# Side-chain chemistry at a nanobody interface with YhbY

This site on the ribosome assembly RNA-binding protein YhbY posed a problem of mixed chemistry. Small and aliphatic side chains on two helices formed a nonpolar patch, with acidic and basic residues around it. A binder had to cover the patch while accommodating charges of both signs.

Target sequence: MSSLSPKEKRRLADSVQQEAPHVHVGKRGLCSEVLDEIDRQLEAREVIKVRILKSALQVENCDRKTLAKKLAEAVGAEILDIRGLTAVLYRKRRLYKR

Starting nanobody (VHH) sequence: QVQLVESGGGLVQAGGSLRLSCAASGSTFKIYSMGWYRQAPGKQRELVAAIYVRDRTEYADSVKGRFTLSRDNAKNTVYLQMNSLKPEDTAVYYCNVLLYGGYWGQGTQVTVSS

Structure prediction before any mutation:
């Protein structure tokens, strides 16, 4: 569960608003390759912009909000914003322990 | 709609071990992520452990080092290995998807006697 305030969530979502999407989800839909890429980008950036193509909605047979929730759940991320076919995901990097 | 089914609970002595299993009831559902929860009498249900893609795991502080999640993709099953069990681990254990809801099953009872 995120400890971010609503104001912090808006600030984080706005920070990537002008960036190109970091990940695209297309006709492969909710697959391990896409989920692995989202996971890597979240670990690198904490806040990422994901573009959900219409072909992803078709293959998964769901709307954009539902697919965004499934993607976020699978990688343990929080949704900060959904606008059109773009979702902003957030995951704080875990403390490094080995 | 998917339902996850818990099994593997029982009665053990303090210091003992149990392995819980979580399997999907639908034959085609793939478990990408899920959580193990527990509820002791008179307490709220709490998240104990979670597993995500690439087998990333997170644990409640009370169980770190004692409980271990693992996955068998061939069986589409997630396991919770519980070692060094304590009486305070006594609870009904449930597995469920993490963020968008699923149905709670009956759970599996774990009872740890001193």
């Amino acid at each position: 569960m995120s400890s971010l305030s609503p104001k912090e969530k808006r600030r984080l979502a706005d920070s990537v608003q002008q960036e190109a999407p970091h990940v695209h989800v297309g006709k492969r839909g909710l697959c391990s390759e896409v989920l692995d890429e989202i996971d890597r980008q979240l670990e690198a950036r904490e806040v990422i912009k994901v573009r959900i193509l219409k072909s992803a909605l078709q293959v998964e047979n769901c709307d954009r909000k539902t697919l965004a929730k499934k993607l976020a759940e699978a990688v343990g991320a929080e949704i900060l914003d959904i606008r059109g076919l773009t979702a902003v995901l957030y995951r704080k990097r875990r403390l490094y322990k080995r | 709609q998917v339902q996850l089914v818990e099994s593997g609970g029982g009665l053990v002595q303090a210091g003992g071990s149990l392995r819980l299993s979580c399997a999907a009831s639908g034959s085609t559902f793939k478990i990408y992520s899920m959580g193990w929860y527990r509820q002791a009498p008179g307490k709220q249900r709490e998240l104990v452990a979670a597993i995500y893609v690439r087998d990333r795991t997170e644990y409640a502080d009370s169980v770190k080092g004692r409980f271990t999640l693992s996955r068998d993709n061939a069986k589409n099953t997630v396991y919770l290995q519980m070692n060094s069990l304590k009486p305070e681990d006594t609870a009904v254990y449930y597995c469920n998807v993490l963020l968008y809801g699923g149905y709670w099953g009956q759970g599996t009872q774990v009872t740890v006697s001193s």

All structures and effects on binding described here were computational predictions, and none was measured. Numbering is sequential along each chain and follows no antibody scheme.

In the starting model, binder Y32 and S33 in CDR1 and Y52 and V53 in CDR2 covered target L30, L35, A74, V75 and G76. Binder R54 paired with target D39, while CDR3 met target K70 and E73. Each design was made from the running best, and its mutations were carried forward only where stated.

## 1. Y to G at position 100

Binder Y100 in CDR3, which rested against target K70, was mutated to G. The variant looked like a worse binder in the predictions than the running best, then the starting nanobody. It could not be placed reliably on the target. With the rest of the interface as it then stood, the ring may have provided needed support.

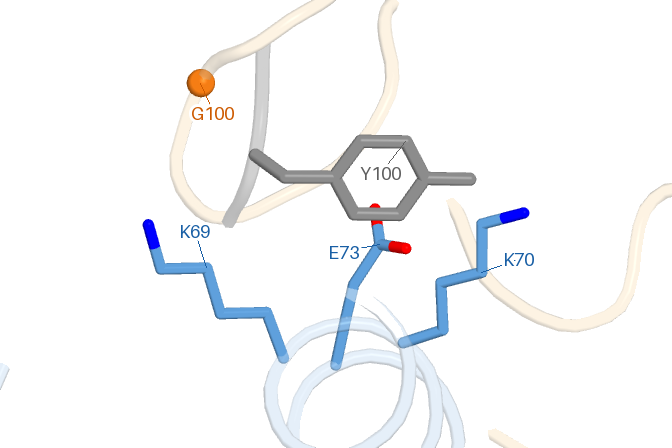
Y to G at position 100, overlaid on the earlier pose near target K69, K70 and E73, with the old side chain gray, the new residue orange and target residues blue. Here and below, any dashes link polar atoms that lie close in one sampled model; the text counts only contacts that most of the models share.

## 2. V to R at position 53 and Y to T at position 100

Binder V53 in CDR2 touched target L35, D39 and V75, and binder Y100 touched target K70. The takeaway for changing them to R and T was that predicted binding deteriorated. No dependable pose emerged. A charge beside nonpolar residues or the loss of the ring could each have been responsible.

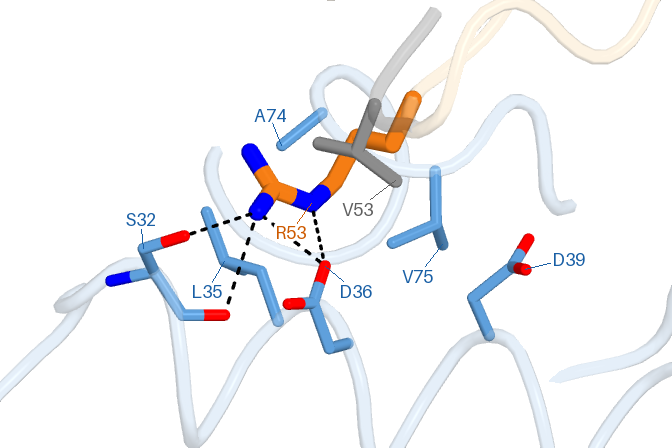
V to R at position 53, with target L35, D39 and V75.

## 3. V to F at position 53 and T to I at position 57

Binder V53, lying on target L35, D39 and V75, became F, while T57 in the same loop, which grazed target R94, became I. Introducing the pair greatly increased predicted affinity, and this design became the running best.

F53 lay against target S32, L35, D36 and V75 and made a backbone-to-backbone hydrogen bond with A74. The I57 backbone bonded to target R94. Binder R54 gained a salt bridge to target D36, although binder R56 lost its bond to the target V75 backbone. The larger ring plausibly filled the patch better, but the two mutations were not separated.

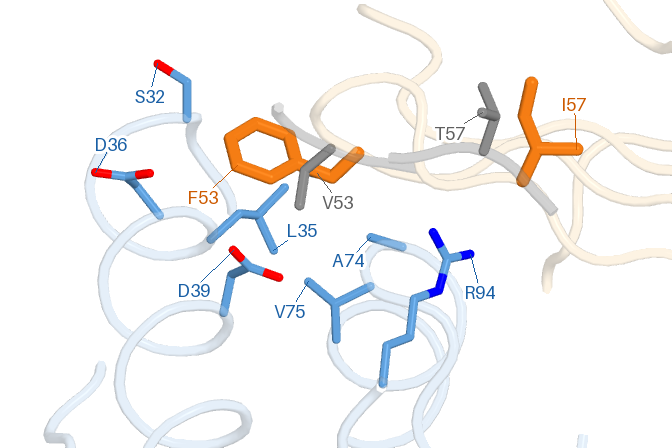
V to F at position 53 and T to I at position 57, with target S32, L35, D36, A74, V75 and R94.

## 4. F to R at position 53 and Y to F at position 59

Binder F53, seated on the patch around target L35, became R, and Y59 in CDR2, in marginal contact with target M1, became F. Against the running best, the computed result was far worse, with no trustworthy pose. Both designs carrying R53 thus lost ground, hinting that the patch disfavored a buried charge, though each had a second mutation.

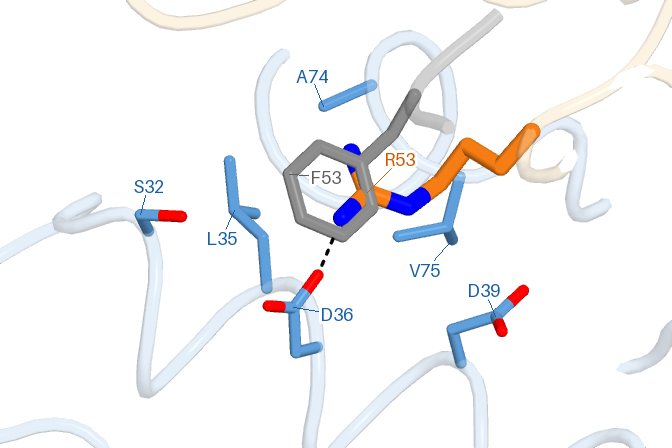
F to R at position 53, with target L35, D36 and V75.

## 5. F to H at position 53

Binder F53, which contacted target S32, L35, D36, A74 and V75, was mutated to H. Applied to the running best, this was roughly neutral for modelled binding, and F was retained. H53 kept the packing on target S32 and L35 and the backbone bond to A74, and it hydrogen-bonded to D36. A flat ring therefore seemed to suit the position even when polar.

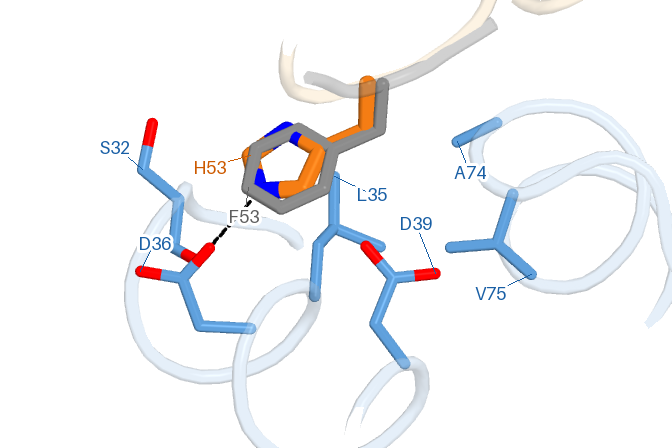
F to H at position 53, with target S32, L35, D36 and A74.

## 6. F to K at position 29 and Y to K at position 52

Binder F29 in CDR1 had no persistent target contact, whereas Y52 in CDR2 covered target A74, V75 and G76. With K at both positions, the variant looked like a far worse binder in the predictions and had no well-defined pose. Loss of the contacting ring was the more direct explanation, although an effect of K29 could not be excluded.

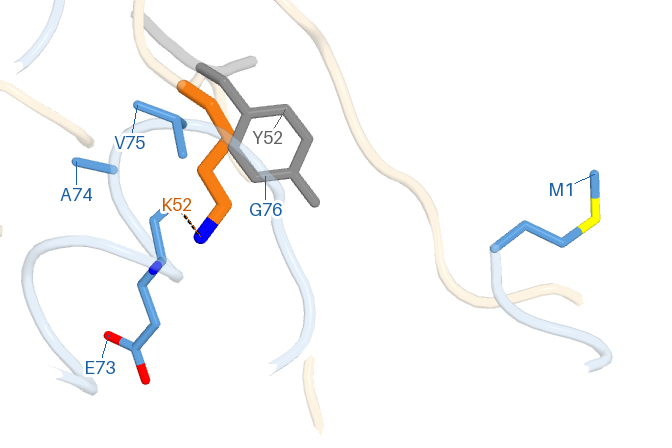
Y to K at position 52, with target A74, V75 and G76.

## 7. F to I at position 53 and R to Q at position 56

Binder F53 occupied the patch at target L35 and V75, and R56 in CDR2 formed a salt bridge with target E43 while lying along R91 and R94. When they became I and Q, predicted binding deteriorated sharply. The binder's placement was uncertain. A ring and an ion pair had been removed together, and either loss may have mattered.

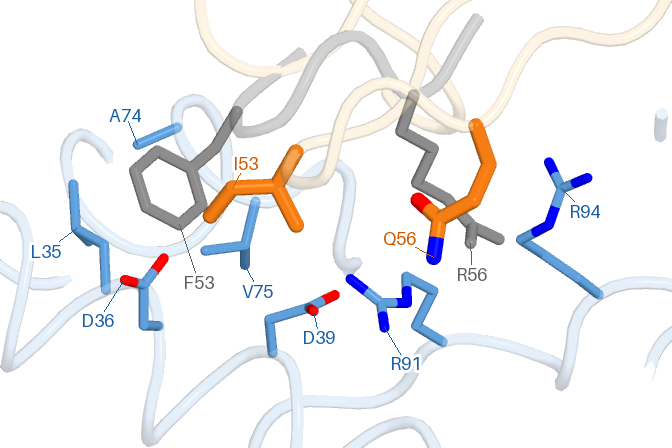
F to I at position 53 and R to Q at position 56, with target L35, V75, R91 and R94.

## 8. E to T at position 58

Binder E58 in CDR2 hydrogen-bonded to the backbone of target M1. Introducing T left predicted affinity essentially unchanged, and the mutation was not kept. T58 made no lasting contact, suggesting that the bond had been worth little, as is common at an exposed chain terminus.

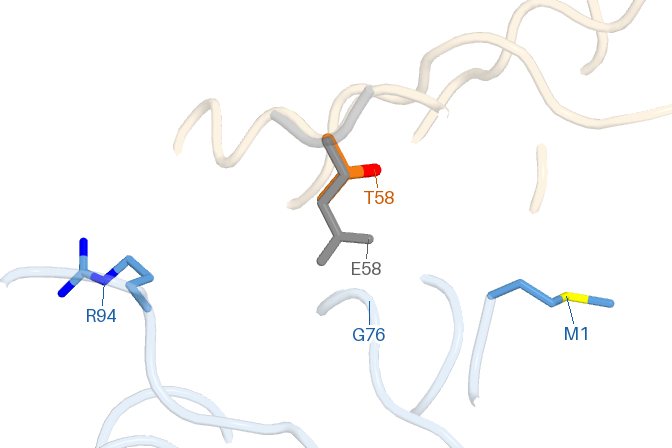
E to T at position 58, with target M1, G76 and R94.

## 9. Y to F at position 32 and R to T at position 54

Binder Y32 touched target L30, C31, S32, L35 and A74 and hydrogen-bonded to the S32 backbone. Binder R54 formed salt bridges with target D36 and D39. Relative to the running best, the variant with F32 and T54 was computed to be far worse. It gave no reliable pose, perhaps because the hydroxyl, the positive charge or both had anchored the binder on this helix.

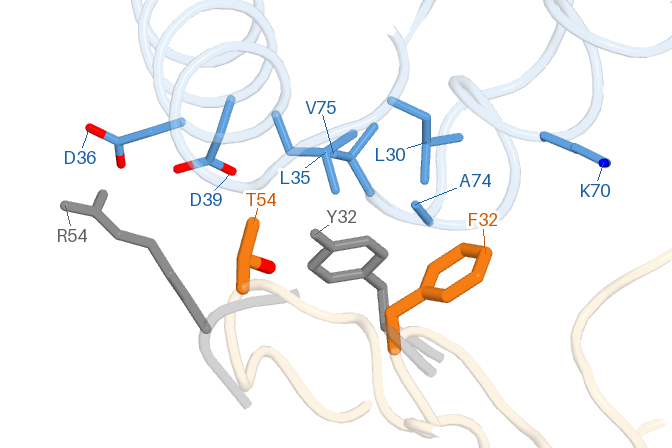
Y to F at position 32 and R to T at position 54, overlaid on the earlier pose near target L30, L35, D36 and D39.

## 10. Y to R at position 52

Binder Y52, lying across target A74, V75 and G76, was mutated to R. Applied to the running best, this disfavored modelled binding. R52 bonded to the target E73 backbone and still touched G76, but no longer covered A74 or V75, and binder L47 lost contact with target M1. The new hydrogen bond apparently did not repay the lost ring packing.

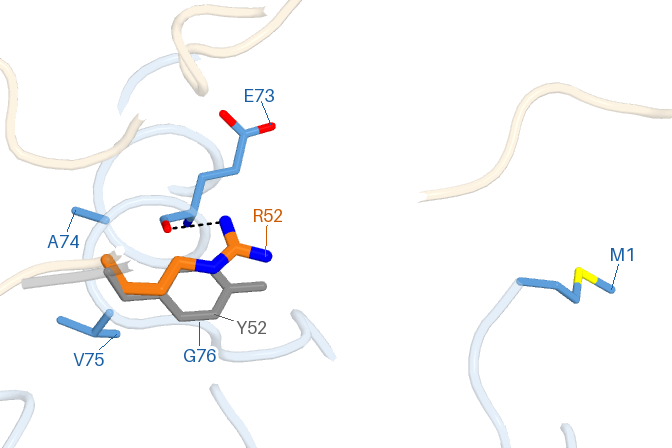
Y to R at position 52, with target E73, A74, V75 and G76.

## 11. R to I at position 54 and L to R at position 99

Binder R54, paired with target D36 and D39, became I, and L99 in CDR3, whose backbone bonded to target E73, became R. The variant was predicted to be a far poorer binder than the running best. No convincing complex was obtained. Leaving the aspartates without their partner was a plausible cost, but R99 may also have contributed.

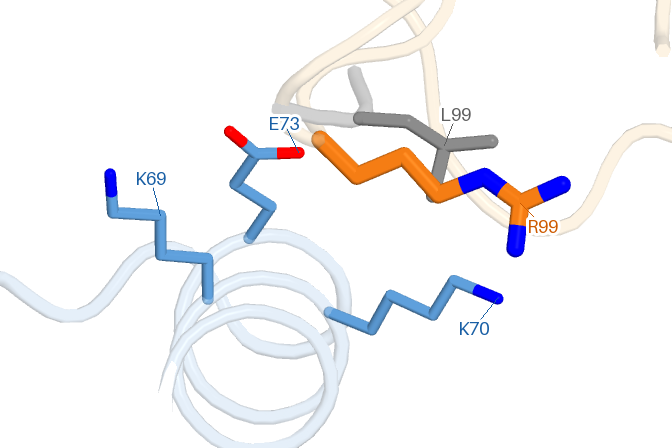
L to R at position 99, overlaid on the earlier pose near target K69, K70 and E73.

## 12. Y to N at position 52

The ring of binder Y52, on target A74, V75 and G76, was exchanged for the small amide of N. The upshot was a steep decline in predicted binding, and the pose was unresolved. This single mutation pointed to Y52 itself as important, probably because a short polar side chain could not cover that stretch of small nonpolar residues.

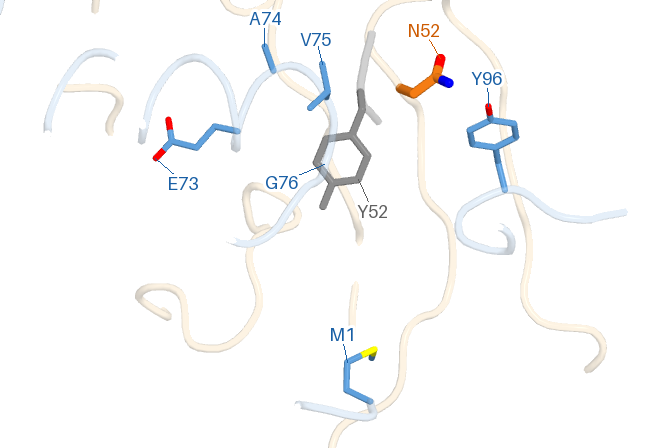
Y to N at position 52, with target A74, V75, G76 and Y96.

## 13. F to S at position 29 and E to N at position 58

Binder F29 made no regular contact with the target, and binder E58 bonded to the target M1 backbone. Introducing S and N increased predicted affinity, and both mutations entered the running best.

N58 hydrogen-bonded to target R94, while S29 remained without a steady partner. Binder L47 and Y100 lost their packing on target M1 and K69, respectively. The bond to R94 may have been the more useful attachment, but an indirect effect of S29 on CDR1 was also possible.

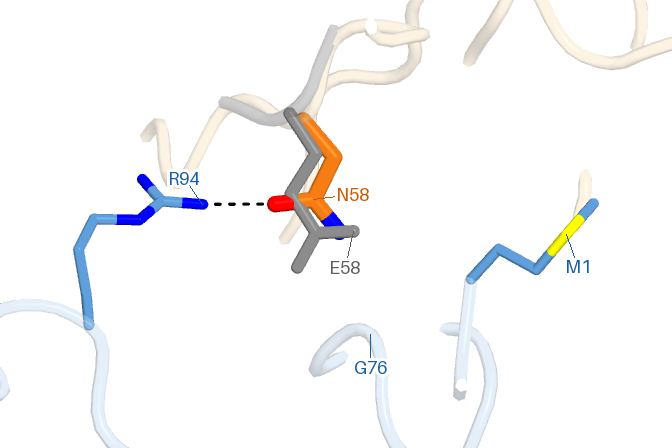
E to N at position 58, with target M1, G76 and R94.

## 14. F to V at position 53 and N to S at position 58

Binder F53, which touched target S32, L35 and D36 and bonded to A74, reverted to V, and binder N58, bonded to target R94, became S. Compared with the running best, the prediction was worse.

V53 returned to target L35, D39 and V75 without the backbone bond, S58 found no stable partner, and binder R54 lost its salt bridge to target D36. This was consistent with a preference for a ring at position 53, although the lost R94 bond confounded the comparison.

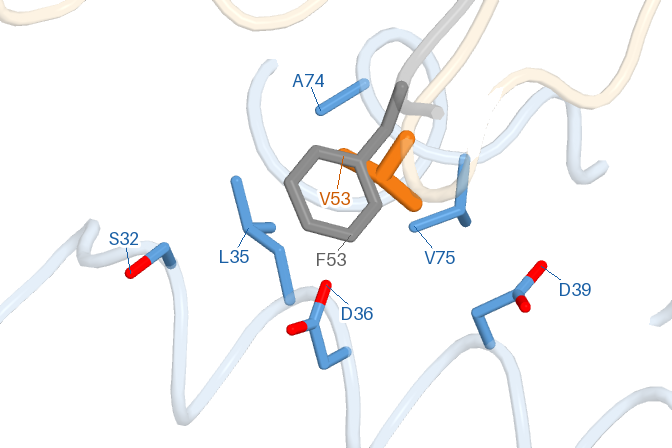
F to V at position 53, with target L35, D36, D39 and V75.

## 15. Y to G at position 100

Binder Y100, still against target K70, was mutated to G, now alongside S29, F53, I57 and N58. Applied to this running best, the mutation favored predicted binding and was carried forward.

The G100 backbone hydrogen-bonded to target E73, and binder L98 came to rest on the same glutamate. Glycine may have let CDR3 bring its backbone closer to the carboxylate. The same mutation had been unfavorable in design 1, so its benefit appeared to depend on the intervening changes, perhaps on a more firmly seated CDR2.

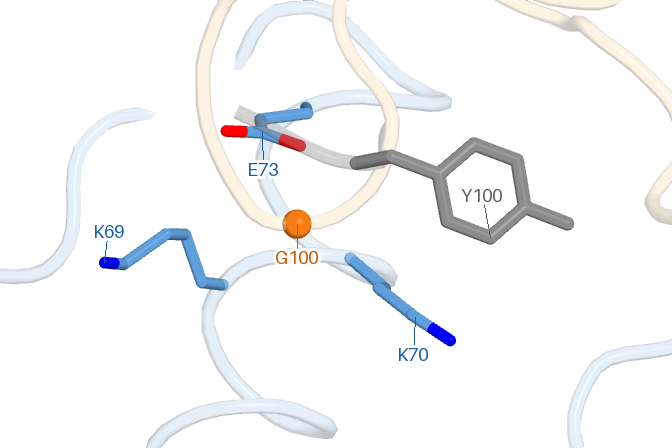
Y to G at position 100, with target K69, K70 and E73.

## 16. L to R at position 99

Binder L99, by now only brushing target K70 and E73, was mutated to R. The modelled variant looked like a far worse binder than the running best. The R99 backbone bonded to target E73, but binder G101 lost its own backbone bond to that residue. Rearrangement of the loop, or added positive charge near target K69 and K70, may have been the cause.

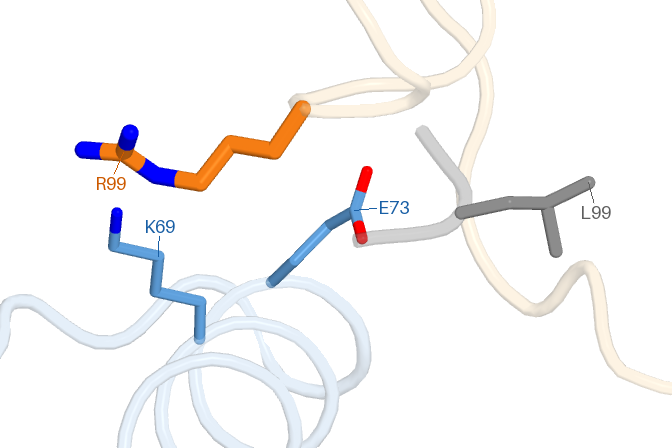
L to R at position 99, with the old binder overlaid on the new pose near target K69 and E73.

## 17. Y to W at position 52 and L to F at position 98

Binder Y52 covered target A74, V75 and G76, and L98 in CDR3 leaned on target E73. When they were enlarged to W and F, predicted binding deteriorated greatly.

W52 touched target M1, E73, V75 and G76 but left A74, while F98 stayed on target E73. Binder S33 gained bonds to the target backbone, and binder G101 lost its bond to target E73. The extra bulk may have displaced CDR3, but the contacts did not clearly explain so large a decline.

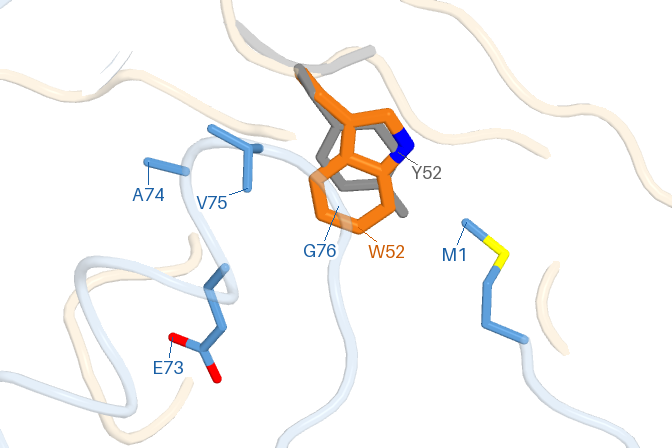
Y to W at position 52, with target M1, E73, A74, V75 and G76.

## 18. Y to M at position 32 and R to H at position 54

Binder Y32 sat against target L30, L35 and A74, and binder R54 paired with target D36. Introducing M and H strongly decreased predicted affinity and left no credible pose. Histidine, shorter and mostly uncharged, was probably a poor substitute in the salt bridge, though the missing ring at position 32 could have mattered as much.

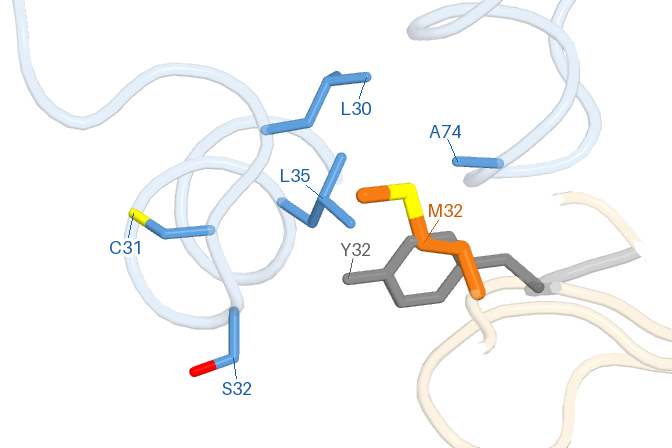
Y to M at position 32, with target L30, L35 and A74.

## 19. R to D at position 56

Binder R56, which paired with target E43 but also lay against the like-charged R91 and R94, was mutated to D. Against the running best, the computed outcome was far worse.

D56 held no consistent contact, the pose shifted, and binder I57 lost its backbone bond to target R94. Aspartate was probably too short to reproduce the packing and may have been repelled by target E43. Neighboring arginines were thus no assurance that an acid would fit.

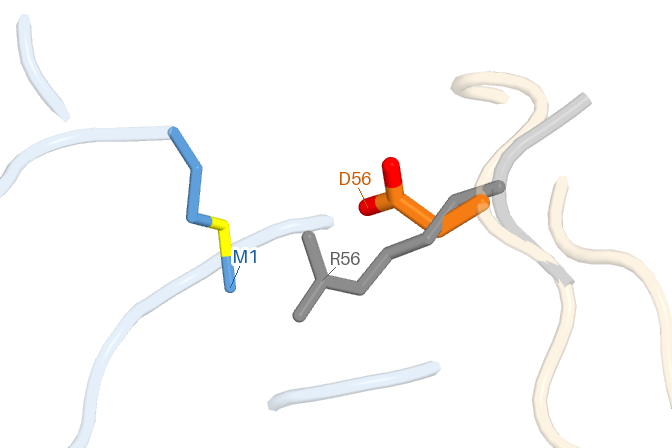
R to D at position 56, with the old binder overlaid on the new pose near target M1.

## The final design and what the target favored

The best design overall was design 15: QVQLVESGGGLVQAGGSLRLSCAASGSTSKIYSMGWYRQAPGKQRELVAAIYFRDRINYADSVKGRFTLSRDNAKNTVYLQMNSLKPEDTAVYYCNVLLGGGYWGQGTQVTVSS

It carried F to S at position 29, V to F at position 53, T to I at position 57, E to N at position 58 and Y to G at position 100. Its interface was confidently modelled, and it was predicted to bind far better than the starting nanobody.

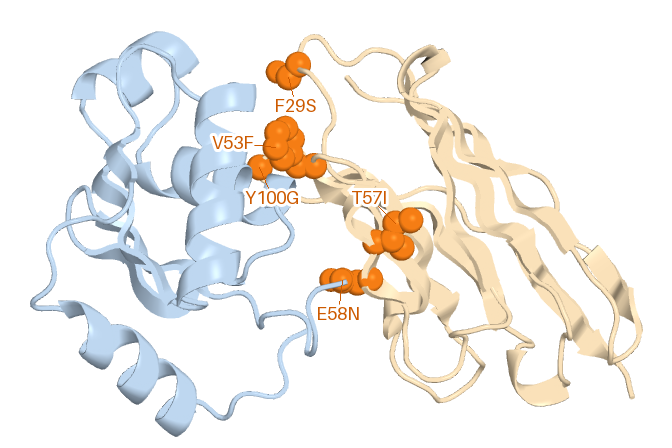
The whole final complex, with the target pale blue, the binder pale orange and side chains that differ from the start as orange spheres.

The predictions favored flat rings over the nonpolar patch: Y at binder position 52 on target A74 to G76, and F or H at position 53 on target S32 and L35. Around the patch they favored R56 toward target E43, and the best design reached target R94 through I57 and N58. Binder Y32, on target L30, L35 and A74, and binder R54, paired with target D36, also appeared worth keeping, although neither was mutated alone. In CDR3, they favored backbone bonds from G100 and G101 to target E73, with glycine at position 100 helping only after the other mutations were in place.

The predictions disfavored R or N at binder position 52, D at position 56 and R at position 99. Less directly, paired mutations argued against nonaromatic residues at position 53, loss of the positive charge at position 54, and enlarging positions 52 and 98 together.